# A helical minibinder against an AraC/XylS-type domain

The site on this target poses a mixed chemical problem. Greasy patches, some built from small side chains and others from broad aromatic ones, lie beside acidic and basic residues. A binder has to bury nonpolar surface without stranding charges, and it has to do both from a few short helices. The target is an HTH araC/xylS-type domain-containing protein from Alphaproteobacteria, and domains of this family typically bind DNA. The binder is an 88-residue minibinder with four helices at the interface.

Structures and binding changes alike are computed by a prediction model; none was measured in the lab.

Target sequence: MLDIAVAQIRAQLQAGDVSIEDAARSMDTSVRTLQRELQQAGADFRSLTSAVRIERATELLMGTNVSVTSISEELGYSSPAGFSRAFRKATGLGPREFRSTDPGNDRRGVKWQDAFVAPMG

Starting design: MSEEEIARFIVEKMKELLRSLPVGEPSLRKLLRKAIRRFERGGGSLHSAIALLFFILAIAENSKDKELREQAKKYKEELTEKLKERSQ

Predicted complex (target, then binder):
């Protein structure tokens, strides 16, 4: 359940807007049912959405030159300052500070979204 | 600090978190097992491992279990300190 919901949130974030209503519709279920199933899995939609936003922010900060302002807009934050506060709360670093810790070029690595699909062995 | 040291630190923190998970976190346990298996096989990049650990810790910080929330905050601080050491 959790991995299915995370996949829906990732897909909707890529489309620019994330809502539990749209996620429930895409999963062919009701909002109430989705909330109940997430709660049974020890999660809730808001916290999952926040986690996916931080995941995506990390990828954009380390893997691209996209500005903090543009990242904020892509992820649906109301302002760059709001994004920066949320990012610091989640990671302990501001976005620019985090970008300066880039551990190297990631161009040949497998994307983390493939973590649920085993590589061909 | 080398990329190998950071990668090893990340996988070890994932394993520590997996061992300490309360019974009421079956979905987070599944995510952690998949992540550890993937990175031990040499899959993924260091960027993706860092992003995934912050993602897992963000979920853990919202757990009903107080000890898990506190552990997640501690691990977040440890990961951040490791990243700062690399930038120096």
């Amino acid at each position: 359940m959790l991995d299915i919901a995370v996949a829906q949130i990732r897909a909707q974030l890529q489309a620019g807007d994330v809502s539990i209503e749209d996620a429930a519709r895409s999963m062919d279920t009701s909002v109430r049912t989705l909330q109940r199933e997430l709660q049974q899995a020890g999660a809730d939609f808001r916290s999952l959405t926040s986690a996916v936003r931080i995941e995506r922010a990390t990828e954009l900060l380390m893997g691209t030159n996209v500005s903090v302002t543009s990242i904020s807009e892509e992820l649906g934050y109301s302002s760059p300052a709001g994004f920066s506060r949320a990012f610091r709360k989640a990671t302990g670093l501001g976005p620019r500070e985090f970008r300066s810790t880039d551990p190297g070029n990631d161009r040949r690595g497998v994307k983390w979204q493939d973590a649920f699909v085993a590589p061909m062995g | 600090m080398s990329e190998e040291e950071i990668a090893r630190f990340i996988v070890e923190k994932m394993k520590e978190l997996l061992r300490s998970l309360p019974v009421g976190e079956p979905s987070l346990r599944k995510l952690l097992r998949k992540a550890i298996r993937r990175f031990e096989r040499g899959g993924g990049s260091l960027h993706s491992a860092i992003a995934l650990l912050f993602f897992i810790l963000a979920i853990a910080e919202n757990s009903k279990d107080k000890e898990l929330r506190e552990q997640a905050k501690k691990y977040k601080e440890e990961l951040t300190e490791k990243l700062k050491e690399r930038s120096q």

The starting design is the first reference. A mutant replaces it only when predicted to bind better, and every later mutant is then built on that new reference.

## Helix 3 and the pocket around V6, A51 and V52

The first mutant is F55N, in the middle of binder helix 3. Predicted affinity after F55N stands below that of the reference. In the reference, the binder's F55 fills a mostly nonpolar pocket formed by the target's V6, A51, V52 and the side of E55. The model settles on no reliable placement for N55, so its new contacts are unknown. A likely reason for the loss is that a small polar amide is a poor substitute for a greasy ring here. The reference stays as it was.

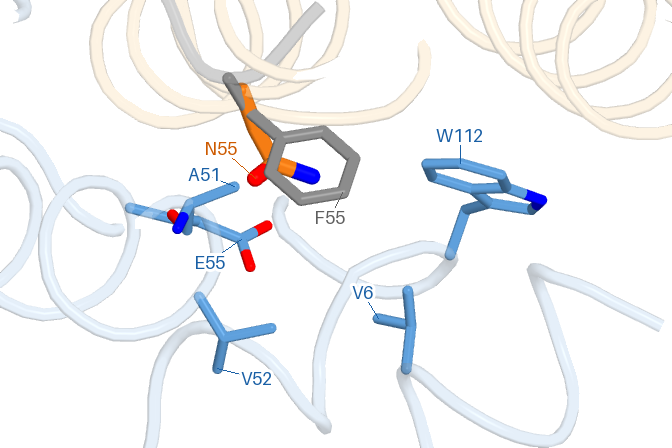
Close-up of F55N, with the old side chain gray, the new one orange and the target's residues blue, among them V6, A51, V52 and E55. Here and below, any dashes link polar atoms that lie close in one sampled model; the text follows the consensus of the predictions, so the two can differ.

F55Y makes a gentler change at the same position, keeping the ring and adding a hydroxyl. Our model estimates that F55Y diminishes binding. F55 starts from the same pocket contacts, and the position of Y55 is again uncertain. The added polar group may be unwelcome against such nonpolar neighbors, which would also fit the result for asparagine. The reference is unchanged.

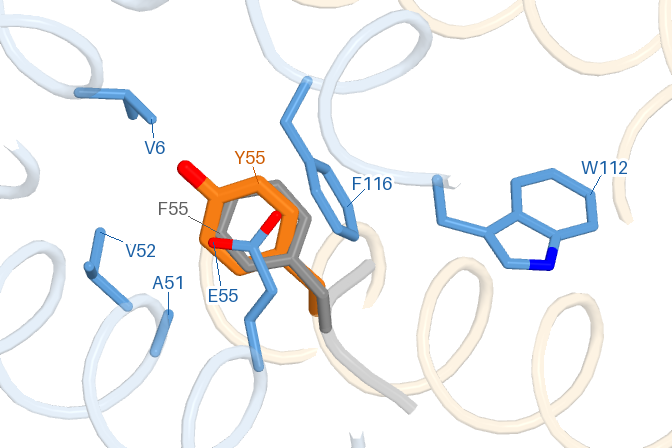
Close-up of F55Y, with the target's V6, A51, V52, E55, W112 and F116 drawn.

## Helix 2 beside A115

R38F moves to binder helix 2, exchanging a long basic side chain for an aromatic one. Against the reference, the R38F variant loses on predicted affinity. R38 rests against the target's A115, and F38 has no dependable modelled position. One contact with a small alanine does not explain the drop, so the cause stays open. R38 is kept.

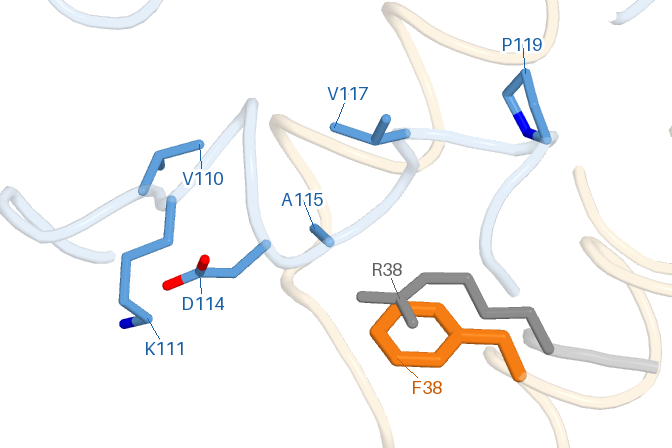
Close-up of R38F, with target residues including V110, K111, D114 and A115 drawn.

## Helix 3 along the target's acidic helix

The mutant A51E/F55R puts two charged side chains on helix 3, one turn apart. Bottom line on A51E/F55R: poorer predicted binding. In the reference, the binder's A51 lies against the target's T58, while F55 occupies the pocket already described. Neither new side chain is placed with confidence. Charge replacing small or greasy contacts is a plausible reason, but the pair was tried together, so the loss cannot be divided between them. Neither replacement is carried forward.

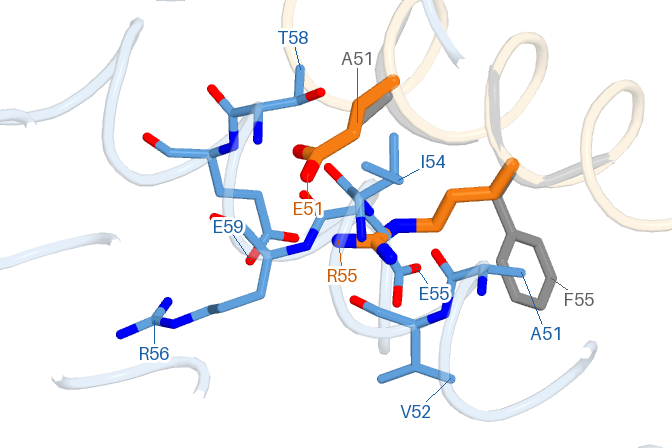
Close-up of A51E/F55R, the variant laid onto the earlier design's pose, with target residues including A51, V52, E55, T58 and E59 drawn.

## Position 47, facing M62 and D102

H47R sits near the start of helix 3. Predicted affinity after H47R stands far above that of the reference. H47 touches the target's M62 and hydrogen-bonds to D102. R47 keeps M62, adds G63, P103 and G104, forms a salt bridge with D102, and hydrogen-bonds to the backbone of G104. Elsewhere, the binder's V11, F39 and E40 now reach the target's F116. The gain probably owes much to a full positive charge facing an aspartate. H47R becomes the new reference.

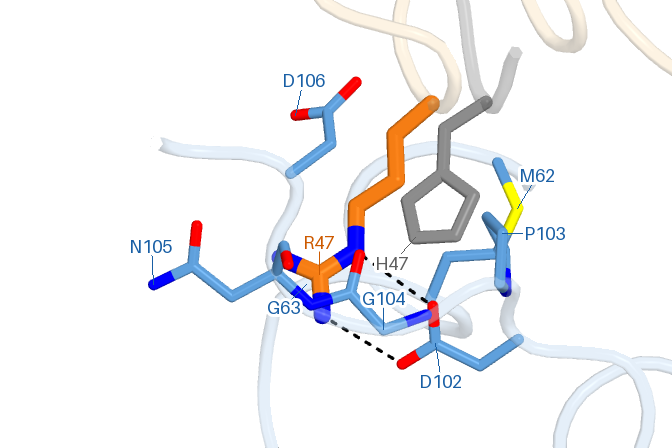
Close-up of H47R, with target residues including M62, G63, D102, P103 and G104 drawn.

R47Y tests an aromatic side chain at that position. Our model estimates that R47Y sharply diminishes binding. The reference contacts are those just listed for R47, and Y47 cannot be placed reliably. Tyrosine can hydrogen-bond, but it has no positive charge to pair with D102, which may be what is missed. R47 stays.

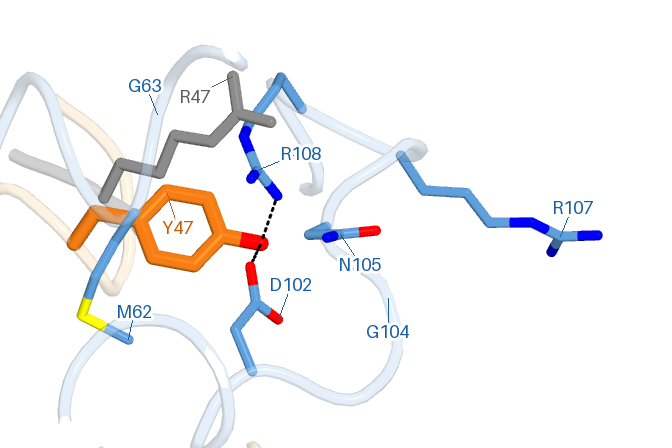
Close-up of R47Y, with target residues including M62, G63, D102 and G104 drawn.

## Positions 48 and 49, between acid and tryptophan

S48R changes the neighboring residue from a small polar side chain to a long basic one. Against the reference, the S48R variant wins on predicted affinity. S48 makes no lasting contact with the target. R48 forms salt bridges with the target's E55 and E59, although it also comes near the like-charged R10. Elsewhere, the binder's A51 now touches E59, and its E3 comes near D106, another like-charged pair. Two acidic partners probably outweigh one basic neighbor. S48R joins H47R in the new reference.

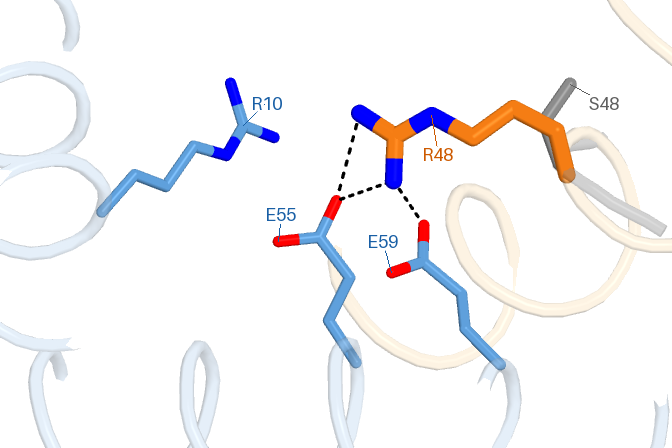
Close-up of S48R, with the target's R10, E55 and E59 drawn.

A49V enlarges the next side chain by two methyl groups. Bottom line on A49V: predicted binding unaffected. A49 lies against the target's W112, whereas V49 has no steady contact. The whole pose shifts: the binder's A7 and V11 leave W112, while M1 reaches Q113 and V117, and I6 reaches G109. These losses and gains may roughly cancel. With no advantage predicted, A49 remains in the reference.

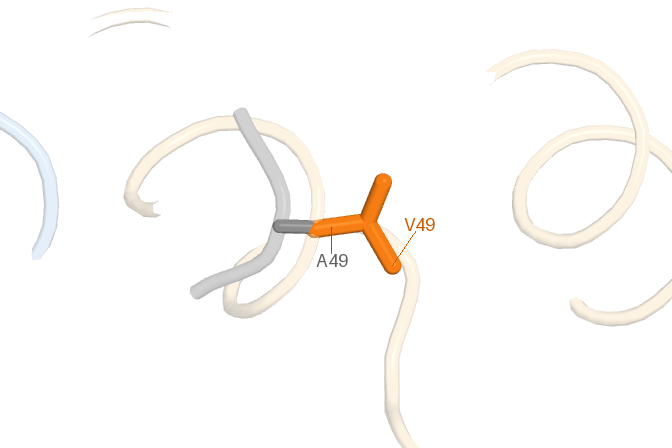
Close-up of A49V, the old binder laid onto the new pose, with no target residue close enough to be drawn.

R47P returns to position 47. Predicted affinity after R47P stands far below that of the reference. R47 holds D102 through a salt bridge, hydrogen-bonds to the backbones of M62 and G104, and covers M62, G63 and P103. P47 has no trustworthy placement. Like tyrosine, proline offers no positive charge for D102, which is a likely part of the loss. R47 is retained.

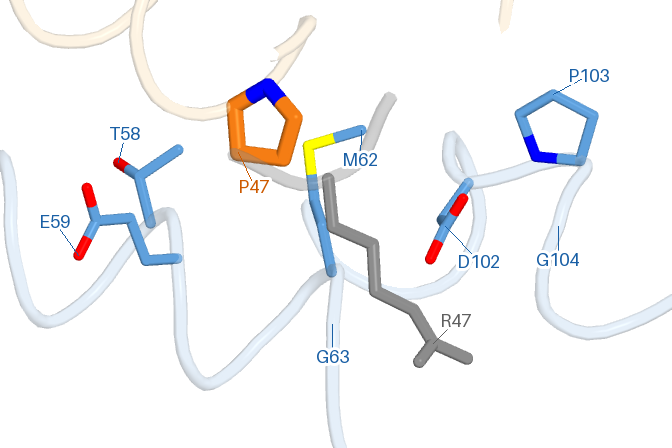
Close-up of R47P, with target residues including M62, G63, D102, P103 and G104 drawn.

## Helix 2 against L2, and its neighbor I59

L28I is a subtle change on helix 2, between two side chains of equal size but different branching. Our model estimates that L28I boosts binding. L28 only grazes the target's L2, while I28 makes firm contact with it. The pose also shifts: the binder's A7 and V11 give up W112, M1 gains Q113, and I6 gains W112 and Q113. Better nonpolar contact with L2 may help, though the shift makes this hard to isolate. L28I enters the reference.

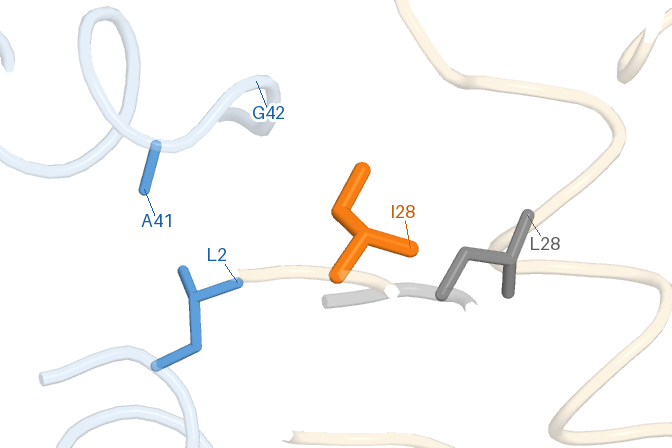
Close-up of L28I, with the target's L2, A41 and G42 drawn.

S27L places a larger, greasy side chain right beside it. Against the reference, the S27L variant loses on predicted affinity. S27 touches the target's L2 and A41; L27 keeps L2 and trades A41 for V6. The pose shifts, and the binder's K30 gains a salt bridge with D3, but M1 and I6 lose their contacts with W112 and Q113. Those losses may matter, yet the contacts give no clear verdict. S27 stays.

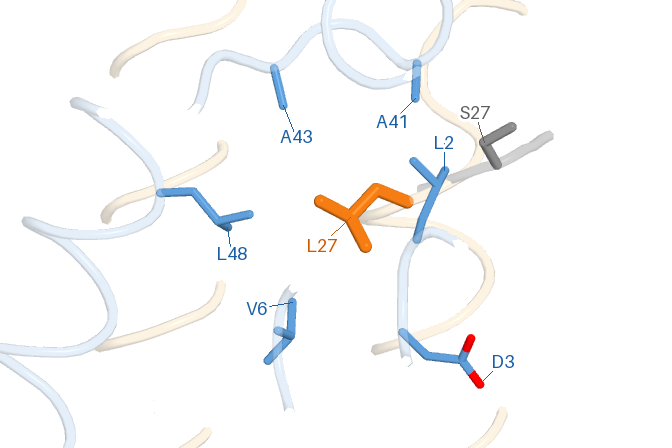
Close-up of S27L, with target residues including L2, D3, V6 and A41 drawn.

L31E swaps a nonpolar side chain for an acidic one, one helical turn further along. Bottom line on L31E: poorer predicted binding. L31 covers the target's L2, D3 and V6, whereas E31 forms a salt bridge with R10 instead. The pose shifts here too, and M1 and I6 again lose W112 and Q113. One new ion pair probably does not repay the lost nonpolar contact. L31 is kept.

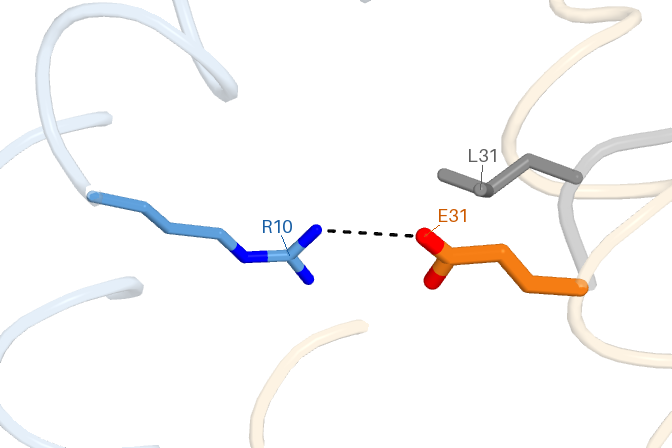
Close-up of L31E, the old binder laid onto the new pose, with the target's R10 drawn.

I59F, on helix 3, exchanges a branched aliphatic side chain for a bulkier aromatic one. Predicted affinity after I59F stands far below that of the reference. I59 lies against the target's L48 and A51. F59 keeps L48 but leaves A51 for L2 and A43, and the pose shifts. Several hydrogen bonds appear elsewhere, so counting contacts would mislead; the ring may simply be too large for this spot. I59 remains.

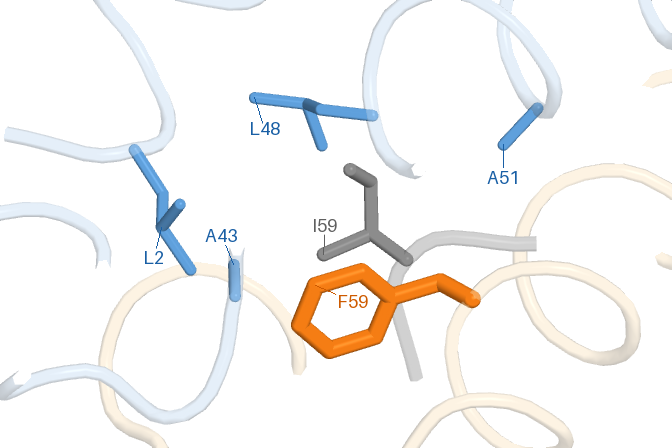
Close-up of I59F, with the target's L2, A43, L48 and A51 drawn.

## Helix 1 and position 47 near P103

E3N/R47F pairs a replacement on helix 1 with one on helix 3. Our model estimates that E3N/R47F sharply diminishes binding. E3 only skims the target's P103 and G104, while R47 touches M62, hydrogen-bonds to its backbone and pairs with D102. Neither new side chain is confidently placed. Losing the positive charge opposite D102 is a reasonable suspect, as with the other replacements of R47, but this mutant cannot separate the two changes. Both original residues stay.

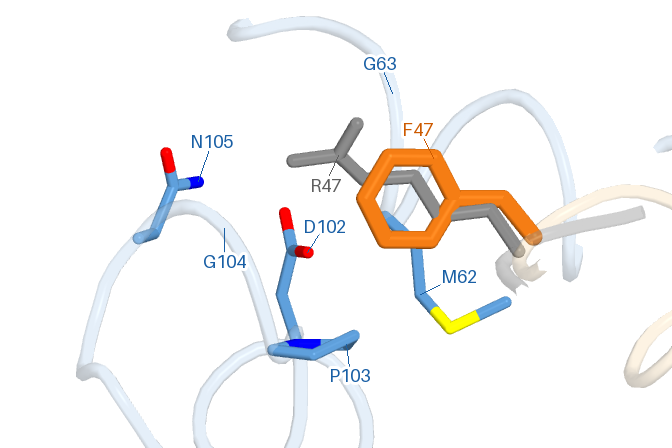
Close-up of R47F from the E3N/R47F mutant, the variant laid onto the earlier design's pose, with target residues including M62, G63, D102, P103 and G104 drawn.

## Helix 4 over L93 and P103

K84L/R86F turns two basic side chains on helix 4 into nonpolar ones. Against the reference, the K84L/R86F variant wins on predicted affinity. K84 hydrogen-bonds to the backbone of the target's G92 and touches L93 and E97; L84 keeps only L93. R86 pairs with D114 and lies against K111, whereas F86 moves onto P103. The pose shifts, with the binder's A7 and V11 back on W112 and M1 and I6 off it and Q113. Nonpolar side chains may suit L93 and P103 better, but the two effects are not separated. Both replacements enter the reference.

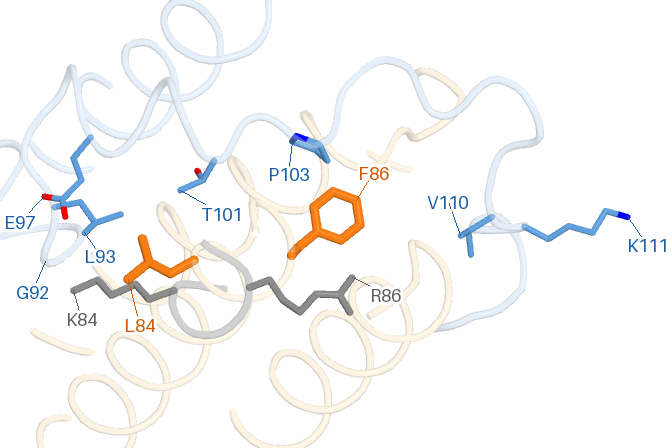
Close-up of K84L/R86F, with target residues including G92, L93, E97, P103 and K111 drawn.

## Aromatic and aliphatic choices on helices 2, 3 and 4

L31F/S87A combines a larger nonpolar side chain on helix 2 with a smaller one on helix 4. Bottom line on L31F/S87A: far poorer predicted binding. Both positions keep their partners: the target's L2, D3 and V6 for residue 31, and T101 for residue 87. Elsewhere, the binder's A7, V11 and M14 lose contacts with V110, A115 and F116. Those losses may contribute, but the contacts do not account for so large a drop, nor show which replacement causes it. Neither is adopted.

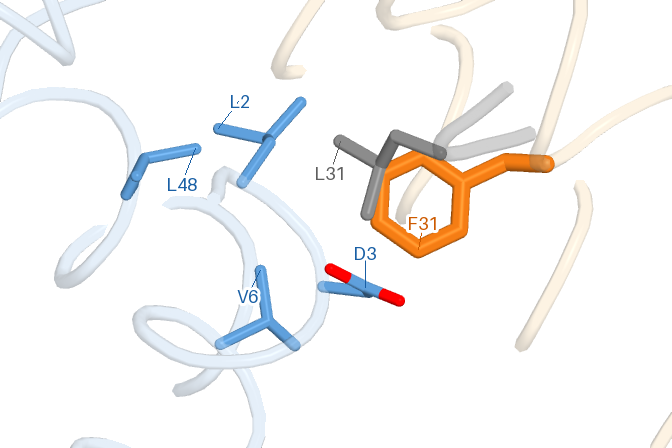
Close-up of L31F from the L31F/S87A mutant, with the target's L2, D3, V6 and L48 drawn.

F39K/L46I changes an aromatic residue on helix 2 and an aliphatic one on helix 3. Predicted affinity after F39K/L46I stands far below that of the reference. F39 covers the target's W112 and F116, but K39 has no steady contact. L46 touches P103 and W112, and its backbone hydrogen-bonds to D106; I46 keeps only P103. The pose shifts, and A7 and V11 leave W112. A charged lysine is probably a poor stand-in for an aromatic ring between aromatics, though the shares of the two changes remain unknown. The reference stands.

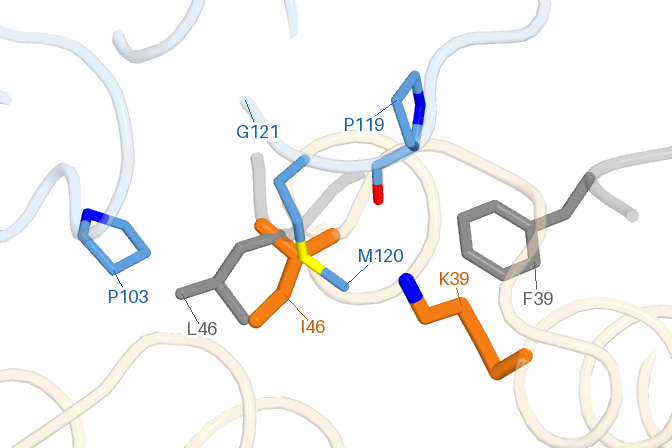
Close-up of F39K/L46I, the old binder laid onto the new pose, with the target's P103, P119, M120 and G121 drawn.

## The final design

The best design overall is the K84L/R86F mutant, which also carries H47R, S48R and L28I. It is predicted to bind far better than the starting design.

Final design: MSEEEIARFIVEKMKELLRSLPVGEPSIRKLLRKAIRRFERGGGSLRRAIALLFFILAIAENSKDKELREQAKKYKEELTEKLLEFSQ

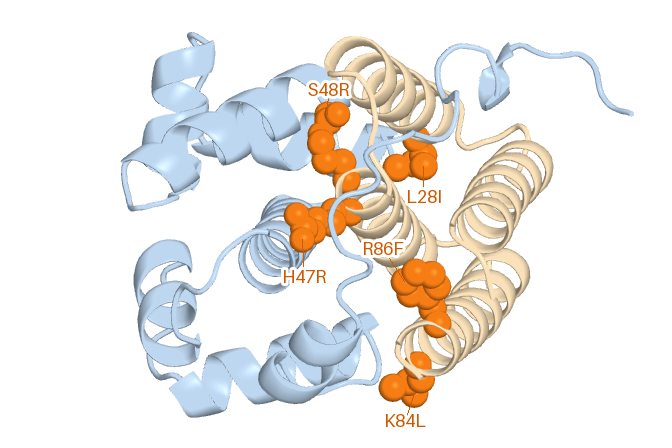
The whole final complex, target pale blue and binder pale orange, with the side chains that differ from the start as orange spheres.

## What this target wants from a binder

The predictions favor a positive charge at binder position 47, facing the target's D102. Arginine far surpasses histidine there, and tyrosine and proline fare far worse; phenylalanine does too, though only alongside E3N. Position 48 also favors arginine over serine, near E55 and E59.

At position 55, the pocket around V6, A51 and V52 favors an unmodified phenylalanine. Asparagine and tyrosine each weaken predicted binding, as does arginine when paired with A51E.

Around L2, the fit is particular. The predictions favor isoleucine at 28, serine over leucine at 27, leucine over glutamate at 31, and isoleucine over phenylalanine at 59. Phenylalanine at 31 also looks poor, but only in combination with S87A. Position 49 tolerates alanine or valine equally.

On helix 4, leucine at 84 and phenylalanine at 86 are favored as a pair, over L93 and P103. Keeping F39 and L46 near W112 is also favored, though they were changed only together. R38 is better left alone, for reasons the contacts do not reveal.

What to avoid, then, is removing the charge opposite D102, putting polar groups into the F55 pocket, and assuming that a bigger greasy side chain or an extra salt bridge must help.